Side-chain replacements in a minibinder against a Flavobacteriales protein

The target is the methyltransferase small domain-containing protein from a Flavobacteriales bacterium.

Target sequence: MKIISGSKKSHVIRAPNNLSIVRPTSGLVKESLFNILNNYFIFNEIKVLDLYAGIGNISYEFGSRGCNEIDSVDINFRCTNFIKKMAKELNFKIKTFTLSVDKFIMKNESKYDIIFADPPYPFLDKKYTDLINSIFDFNMINKGGLLVIEHHKKIELNKHKMFYFDKTYGGTTLSFFKKASL

Starting binder sequence: MILHGKSRRFRRRLLADPKFARYYRALKRAIKRMFRLTMAGEATEEVRERFLARRAYLIAKLRAEEERIRRQ

Folding the sequences together gives this model.
Amino acid sequence: MKIISGSKKSHVIRAPNNLSIVRPTSGLVKESLFNILNNYFIFNEIKVLDLYAGIGNISYEFGSRGCNEIDSVDINFRCTNFIKKMAKELNFKIKTFTLSVDKFIMKNESKYDIIFADPPYPFLDKKYTDLINSIFDFNMINKGGLLVIEHHKKIELNKHKMFYFDKTYGGTTLSFFKKASL
Amino acid sequence: MILHGKSRRFRRRLLADPKFARYYRALKRAIKRMFRLTMAGEATEEVRERFLARRAYLIAKLRAEEERIRRQ
Repeated sequence: MKIISGSKKSHVIRAPNNLSIVRPTSGLVKESLFNILNNYFIFNEIKVLDLYAGIGNISYEFGSRGCNEIDSVDINFRCTNFIKKMAKELNFKIKTFTLSVDKFIMKNESKYDIIFADPPYPFLDKKYTDLINSIFDFNMINKGGLLVIEHHKKIELNKHKMFYFDKTYGGTTLSFFKKASL
Repeated sequence: MILHGKSRRFRRRLLADPKFARYYRALKRAIKRMFRLTMAGEATEEVRERFLARRAYLIAKLRAEEERIRRQ
């Protein structure tokens, strides 16, 4: 994977062979995501959460663009340990958590300006709804903050009461959610 | 995370204190109940607001008890 912009622009990150099958967000989808987020946030002023972080593709992009408060969650210790080592190498402020997303949500006391989630396949429609509901029911998003979910285009999340908008890129959709005004 | 980042010895002192342990168990029970209600689609606005208020109250109590124990 390659960092697109910021202090480590064009830096290539190589995962170990035993982690190379972890599917990262495509370069096109990542570029579009950060172009959208840049319209809403000043990255050095926010706290972000990367759920199902994998080998850290999204987390490093936030770090490179100046975010100093990044929490990365993955159940796989090999992934979180790789993120911890890479964050130290690149001088990014990333805190790693090795546990299931459900357990993280139940234990979390922090609020975030951006929560990004790229759950592994297969992830059924109900599991997406459960994830969205748990994030909002546990009040994990600051005022003006966004939840972003990357999912297959066949999954439709636009009927959720917190839905804001989506963007589709080939077979992949980014769905955005925010607190309702009323 | 109430116990996160604390030494193993200090976590043991906290959980051995009857008042701290009582608030901590109450917090864990409230969280598990809310998560169950969320997963069942039964988290109404009223239920969520009561949970958030209860969680905030218990966290504040736990932090106050932690301070008391730290000063011992």

All structures and binding outcomes here are computed predictions, not measurements.

Assess whether I2S with A43I damages predicted binding, taking the starting binder as the parent sequence.

Result: It does; predicted binding suffers, and the parent sequence stays. In the binder's loops, Ser2 preserves the backbone hydrogen bond to target Glu109, and Ile43 rests against target Asp137, which alanine only grazed. Binder Ile31 also reaches target Phe138. However, binder Met1 loses its contacts with target Phe97, Phe104 and Lys107, which may outweigh those gains.

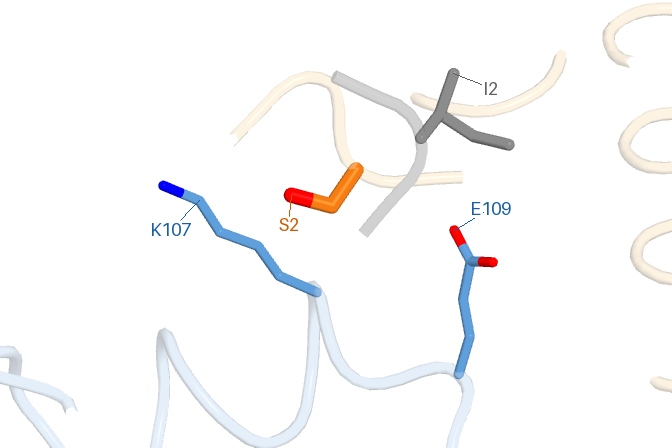
The I2S replacement near target Lys107 and Glu109, with the old side chain gray, the new one orange and target residues blue. The close-ups each come from a single predicted structure, whose polar contacts are dashed; the text follows the consensus of the predictions, so the two can differ.

True or false: H4Y with I31K is predicted to cost the binder some of its binding.

Result: False; it gains predicted binding, and this mutant becomes the parent sequence. In the binder's opening loop, Tyr4 lies against target Phe97, which histidine hardly reached. On helix 2, Lys31 keeps isoleucine's contact with target Met106 and adds a hydrogen bond to its backbone. Lysine can do both because its long carbon chain ends in an amine. Either replacement could account for the gain.

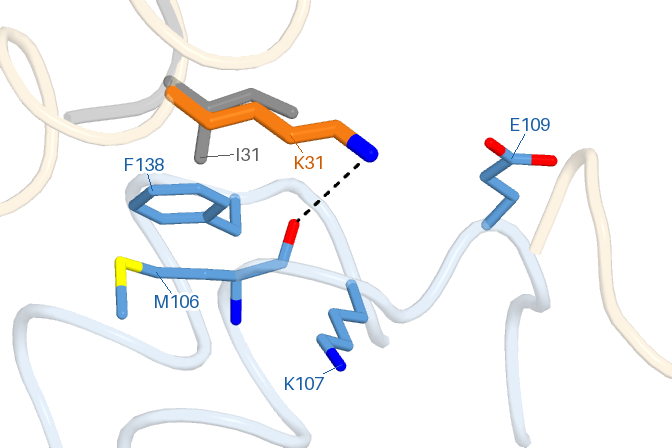
The I31K replacement near target Met106, Lys107, Glu109 and Phe138.

Would M34K with M39W likely compromise the binder's modelled hold on the target?

Result: Yes, severely in the model, so both are dropped. On the parent's helix 2, Met34 lies against target Asp137 and Phe138, while Met39 touches target Asp130 and hydrogen-bonds through its backbone to target Lys126. The mutant cannot be placed reliably, so its contacts are unknown. A charge beside Phe138 or a bulky ring at position 39 could be responsible.

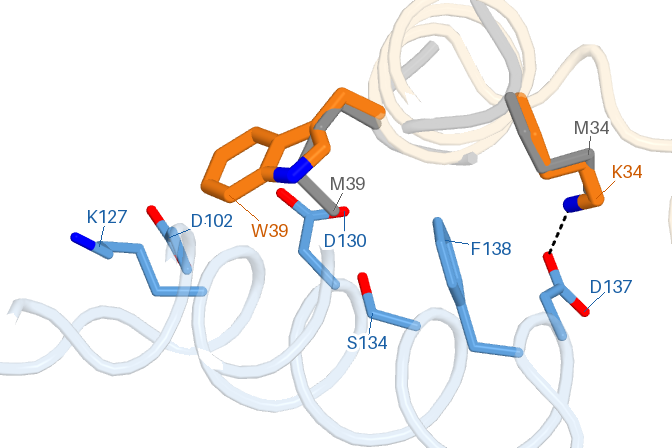
The M39W and M34K replacements near target Asp130, Ser134, Asp137 and Phe138.

Is the M34K and R55I mutant predicted to be worse at binding than the parent sequence?

Result: Yes, far worse by prediction, and it is discarded. Again no dependable arrangement emerges. Besides changing binder Met34, this mutant removes Arg55 on helix 3, which hydrogen-bonds to the backbone of target Phe138 as an isoleucine side chain cannot. Lys34 is a suspect in both this setback and the previous one, but it is not tested alone.

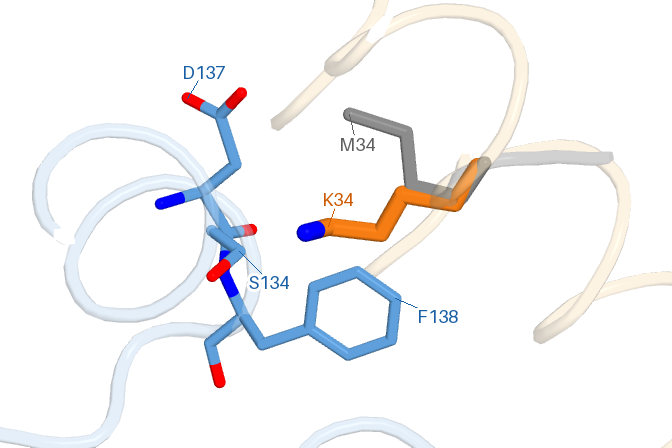
The M34K replacement, laid onto the parent's pose, near target Ser134, Asp137 and Phe138.

Evaluate the effect of I2V with Y4N on the binder's predicted affinity.

Result: Predicted affinity decreases, and the parent sequence stands. Binder Val2 makes a backbone hydrogen bond to target Glu109, where isoleucine rested against that residue. Binder Asn4 finds no lasting partner, giving up tyrosine's contact with target Phe97. A small amide probably cannot cover that ring, though valine may share the blame.

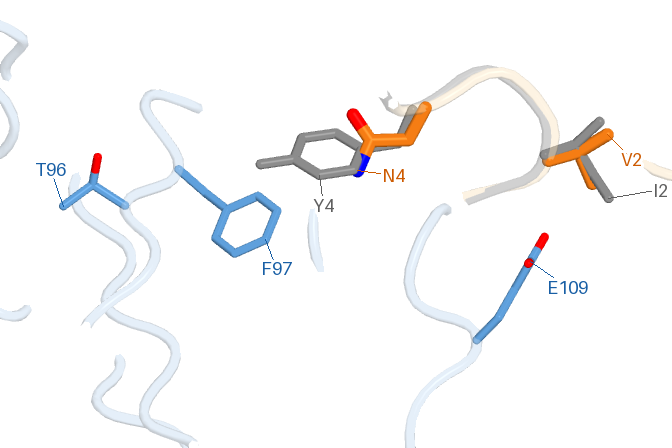
The I2V and Y4N replacements near target Thr96, Phe97 and Glu109.

Should the F35N and R48Y mutant be expected to bind worse than the parent sequence?

Result: Yes, it is expected to bind much worse and is not kept. In the parent, Phe35 on helix 2 nestles against target Asp102, Met106 and Phe138. Arg48 on helix 3 forms a salt bridge with target Asp137, despite lying near the similarly charged target Lys161. The mutant's position on the target is uncertain, but losing both a large nonpolar ring and a charge pair plausibly explains the drop.

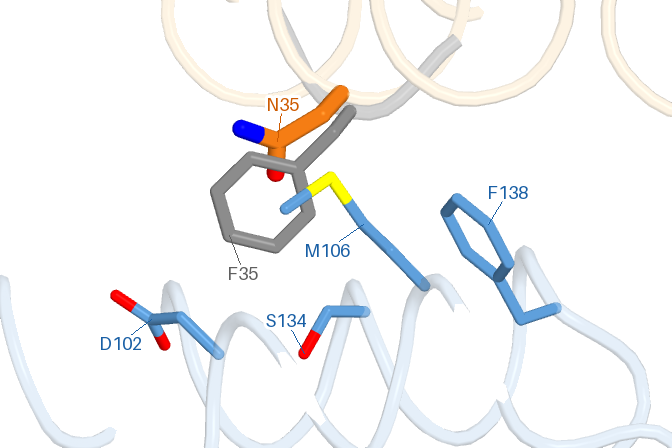
The F35N replacement, laid onto the parent's pose, near target Asp102, Met106, Ser134 and Phe138.

Assess whether M1K with Y4L damages predicted binding.

Result: It does; predicted binding suffers badly, and neither is retained. Binder Met1 lies among target Phe97, Phe104 and Lys107 and makes a backbone hydrogen bond to target Glu109. Lys1 merely brushes target Lys107, Asn108 and Glu109, and binder Leu4 fails to stay against Phe97. The loop thus loses its hold on both aromatic rings, a surface that probably suits methionine better than a charged side chain.

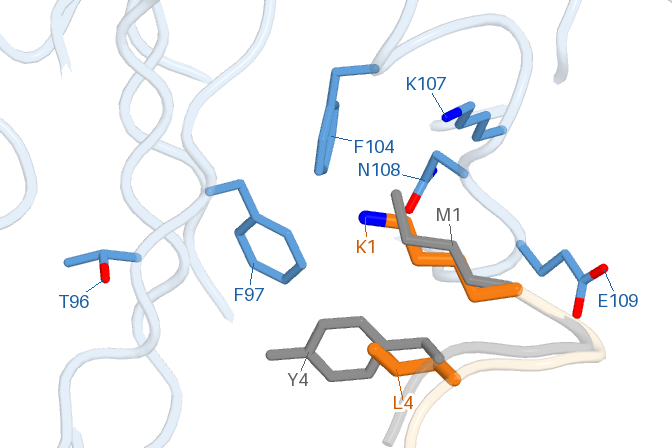
The M1K and Y4L replacements near target Phe97, Phe104, Lys107 and Glu109.

True or false: F35H with T38S is predicted to cost the binder some of its binding.

Result: True, much predicted binding is lost, and the parent sequence remains. Binder His35 still touches target Met106 and Phe138 but no longer Asp102. A turn along helix 2, Ser38 keeps threonine's hydrogen bond to target Asp137 and adds one to the backbone of target Ser134, yet gives up close contact with target Asn133 and Ser134. Both side chains shrink, suggesting that an extra hydrogen bond does not repay a looser fit here.

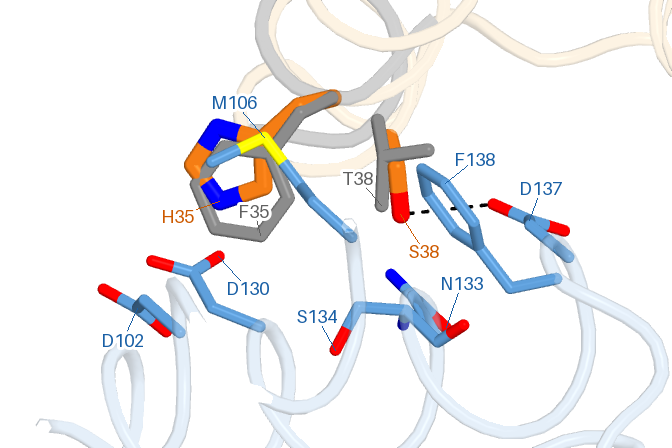
The T38S and F35H replacements near target Asp102, Met106, Asn133, Ser134, Asp137 and Phe138.

Would F35K with I59K likely compromise the binder's modelled hold?

Result: Yes, the modelled hold weakens greatly, and both are set aside. Binder Lys35 forms a salt bridge with target Asp102, hydrogen-bonds to target Ser134 and still touches Met106, but leaves Phe138. On helix 3, Lys59 adds a salt bridge to isoleucine's contact with target Glu109. Charged groups are costly to pull out of water, so the new pairs may not compensate for the lost aromatic ring.

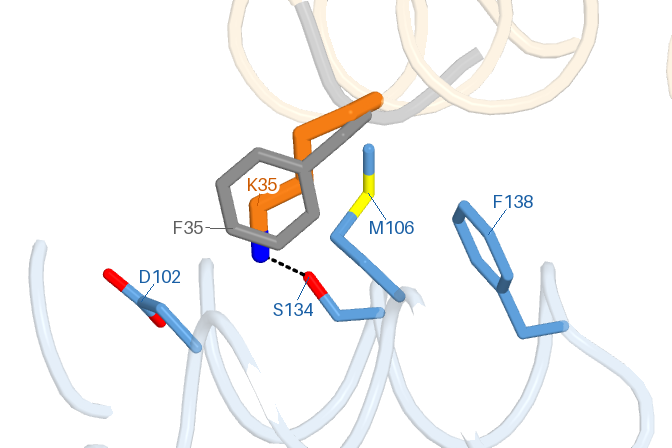
The F35K replacement near target Asp102, Met106, Ser134 and Phe138.

Is the F35L mutant predicted to be worse at binding than the parent sequence?

Result: Yes, it is predicted to be worse and is dropped. Binder Leu35 keeps contact with target Met106 and Phe138 but falls short of Asp102. This lone replacement suggests that nonpolar character is not enough at position 35, and that size or a flat ring also matters.

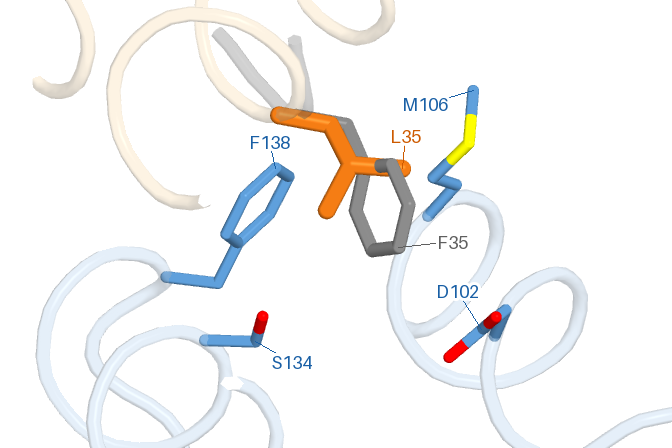
The F35L replacement near target Asp102, Met106, Ser134 and Phe138.

Evaluate the effect of Y4L with L52K on predicted affinity.

Result: Predicted affinity falls sharply, leaving the parent sequence in place. The replacements remove binder Tyr4, which rests on target Phe97, and Leu52 on helix 3, which touches target Asn139. The model cannot settle on a placement, so contacts offer no direct explanation. Leu4 has now appeared in two large losses, each time with another replacement.

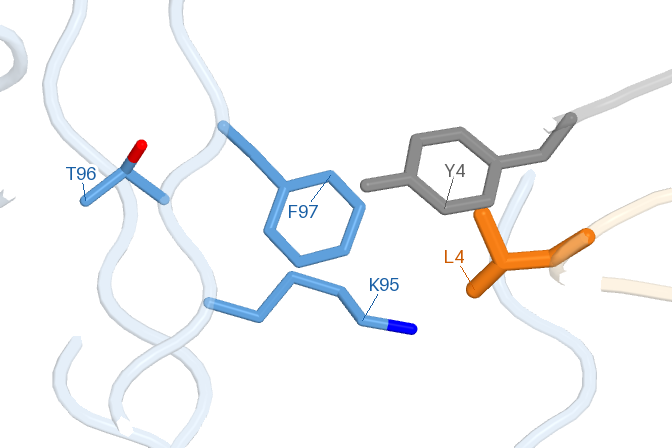
The Y4L replacement near target Lys95, Thr96 and Phe97.

Should the M34W and R48Y mutant be expected to bind worse than the parent sequence?

Result: Yes, far worse by prediction, and it is rejected. Binder Met34 and Arg48 both meet target Asp137, and Met34 also touches Phe138. No trustworthy complex is obtained for the mutant. Two bulky rings might crowd this patch, and tyrosine cannot reproduce arginine's salt bridge.

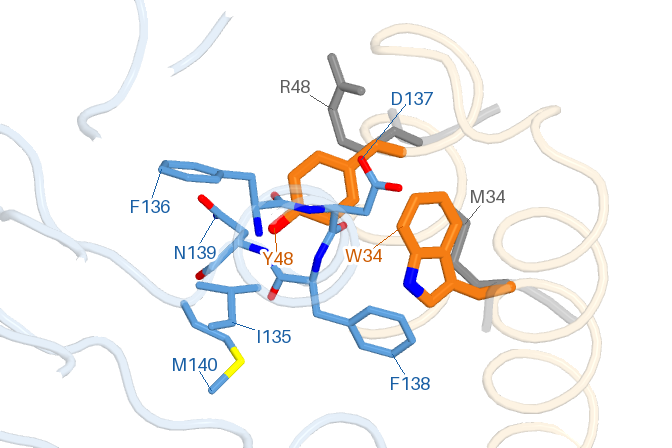
The R48Y and M34W replacements, laid onto the parent's pose, near target Phe136, Asp137, Phe138 and Asn139.

Assess whether F35W with L52K damages predicted binding.

Result: It doesn't; predicted binding is about the same, and the parent sequence is kept. Binder Trp35 retains phenylalanine's partners and extends to target Ile105 and Ser134. Binder Lys52 still touches target Asn139, which gains a hydrogen bond from binder Arg55, but the lysine sits near the positive charge of target Lys111. Repulsion there may cancel a benefit from the larger ring.

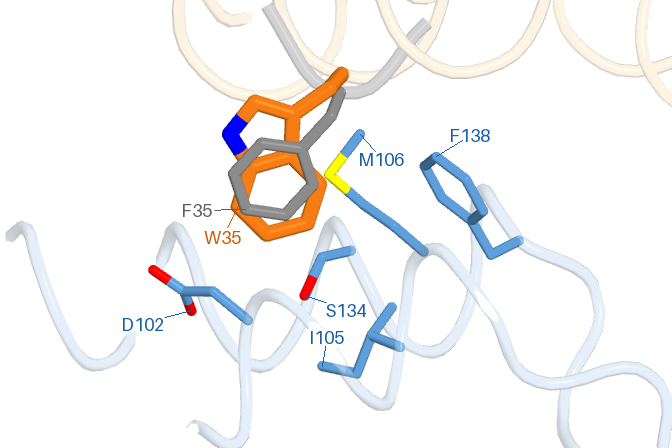
The F35W replacement near target Asp102, Ile105, Met106, Ser134 and Phe138.

True or false: F35W with L52Y is predicted to cost the binder some of its binding.

Result: False; predicted binding rises greatly, and this mutant becomes the parent sequence. Binder Trp35 makes the same broad contact as in the previous mutant. Where leucine touched only target Asn139, binder Tyr52 spans Asp137, Phe138 and Asn139 and hydrogen-bonds to the Asp137 backbone. The two mutants differ only at position 52, so tyrosine is clearly favored over lysine there, probably for its uncharged ring and hydroxyl. Tryptophan's own share remains unresolved.

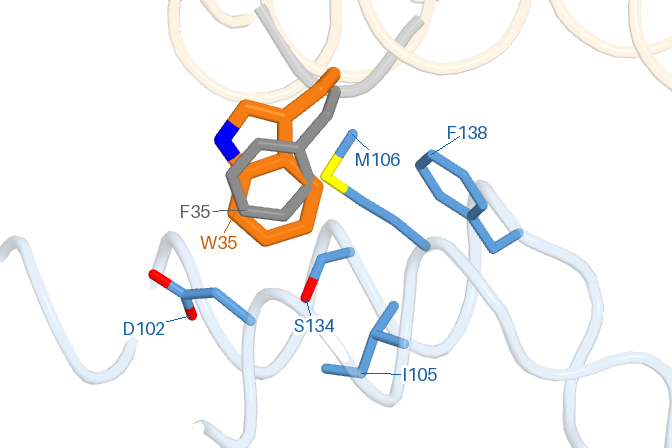
The F35W replacement near target Asp102, Ile105, Met106, Ser134 and Phe138.

Would Y4H with M34F likely compromise the binder's modelled hold?

Result: Yes, the modelled hold loosens, and neither is carried forward. Binder His4 still touches target Phe97, and binder Phe34 keeps methionine's partners, target Asp137 and Phe138. Binder Arg48 even loses its proximity to the positive target Lys161. These contacts do not explain the decline.

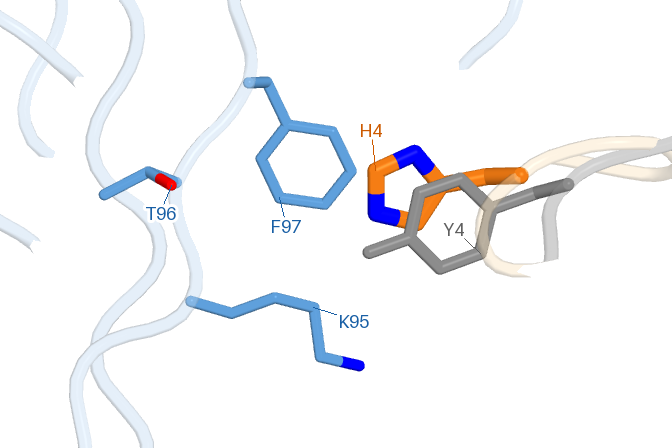
The Y4H replacement near target Lys95, Thr96 and Phe97.

Is the K31L and W35F mutant predicted to be worse at binding than the parent sequence?

Result: Yes, it is predicted to be worse, so Lys31 and Trp35 stay. Binder Leu31 touches target Met106 but cannot donate lysine's hydrogen bond to its backbone. Binder Phe35 no longer reaches target Ile105 or Ser134. Either loss could contribute.

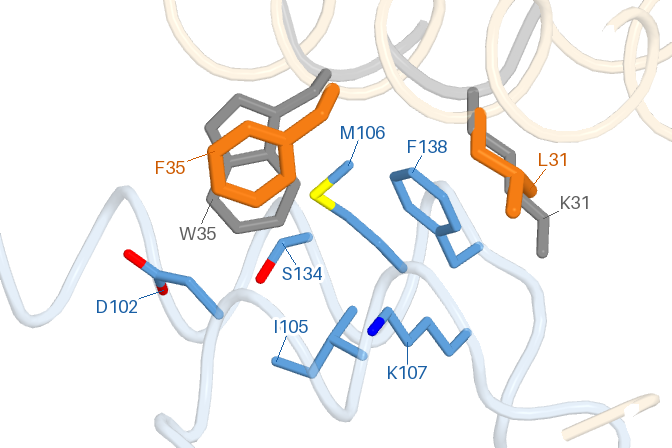
The W35F and K31L replacements near target Asp102, Ile105, Met106, Ser134 and Phe138.

Evaluate the effect of L14H on predicted affinity.

Result: Predicted affinity increases, and this mutant becomes the parent sequence. Position 14 lies on the binder's helix 1, where neither leucine nor histidine keeps contact with the target. Elsewhere, binder Tyr4 gains a hydrogen bond to the backbone of target Thr98, while binder Met1 loses its backbone bond to target Glu109. The effect may be indirect, through a shift in the opening loop, but the contacts do not establish a cause.

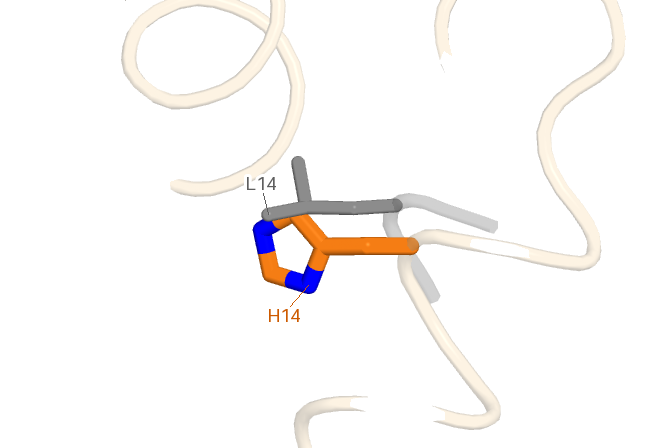
The L14H replacement, with no target residue near enough to be drawn.

That mutant is the best design overall. It carries H4Y, L14H, I31K, F35W and L52Y, has a confidently modelled interface, and is predicted to bind far better than the starting binder.

Final binder sequence: MILYGKSRRFRRRHLADPKFARYYRALKRAKKRMWRLTMAGEATEEVRERFYARRAYLIAKLRAEEERIRRQ

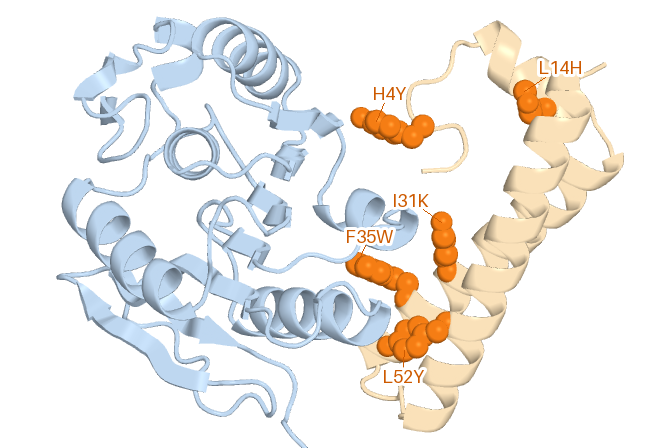
The whole final complex, with the target pale blue, the binder pale orange and the side chains that differ from the start as orange spheres.

The predictions favor a large aromatic side chain at binder position 35, with tryptophan covering target Asp102, Ile105, Met106, Ser134 and Phe138. At position 52 they favor tyrosine, which lies along target Asp137 to Asn139 and bonds to the backbone. Lys31 similarly combines close contact with a hydrogen bond to the backbone of target Met106. In the opening loop, the favored design keeps Met1 against target Phe97 and Phe104, and Tyr4 against Phe97 and Leu99.

Binder Met34, Thr38, Met39, Arg48 and Arg55 line the target surface from Asp130 to Phe138, and Ile59 and Arg63 meet target Glu109. Those that were replaced changed only in pairs, so the case for keeping each is tentative. The predictions argue against smaller or charged side chains at position 35, and against trading nonpolar contact there for salt bridges. With less certainty, they disfavor lysine at binder positions 1, 34 and 52, bulky rings at 34, and anything tried in place of tyrosine at 4.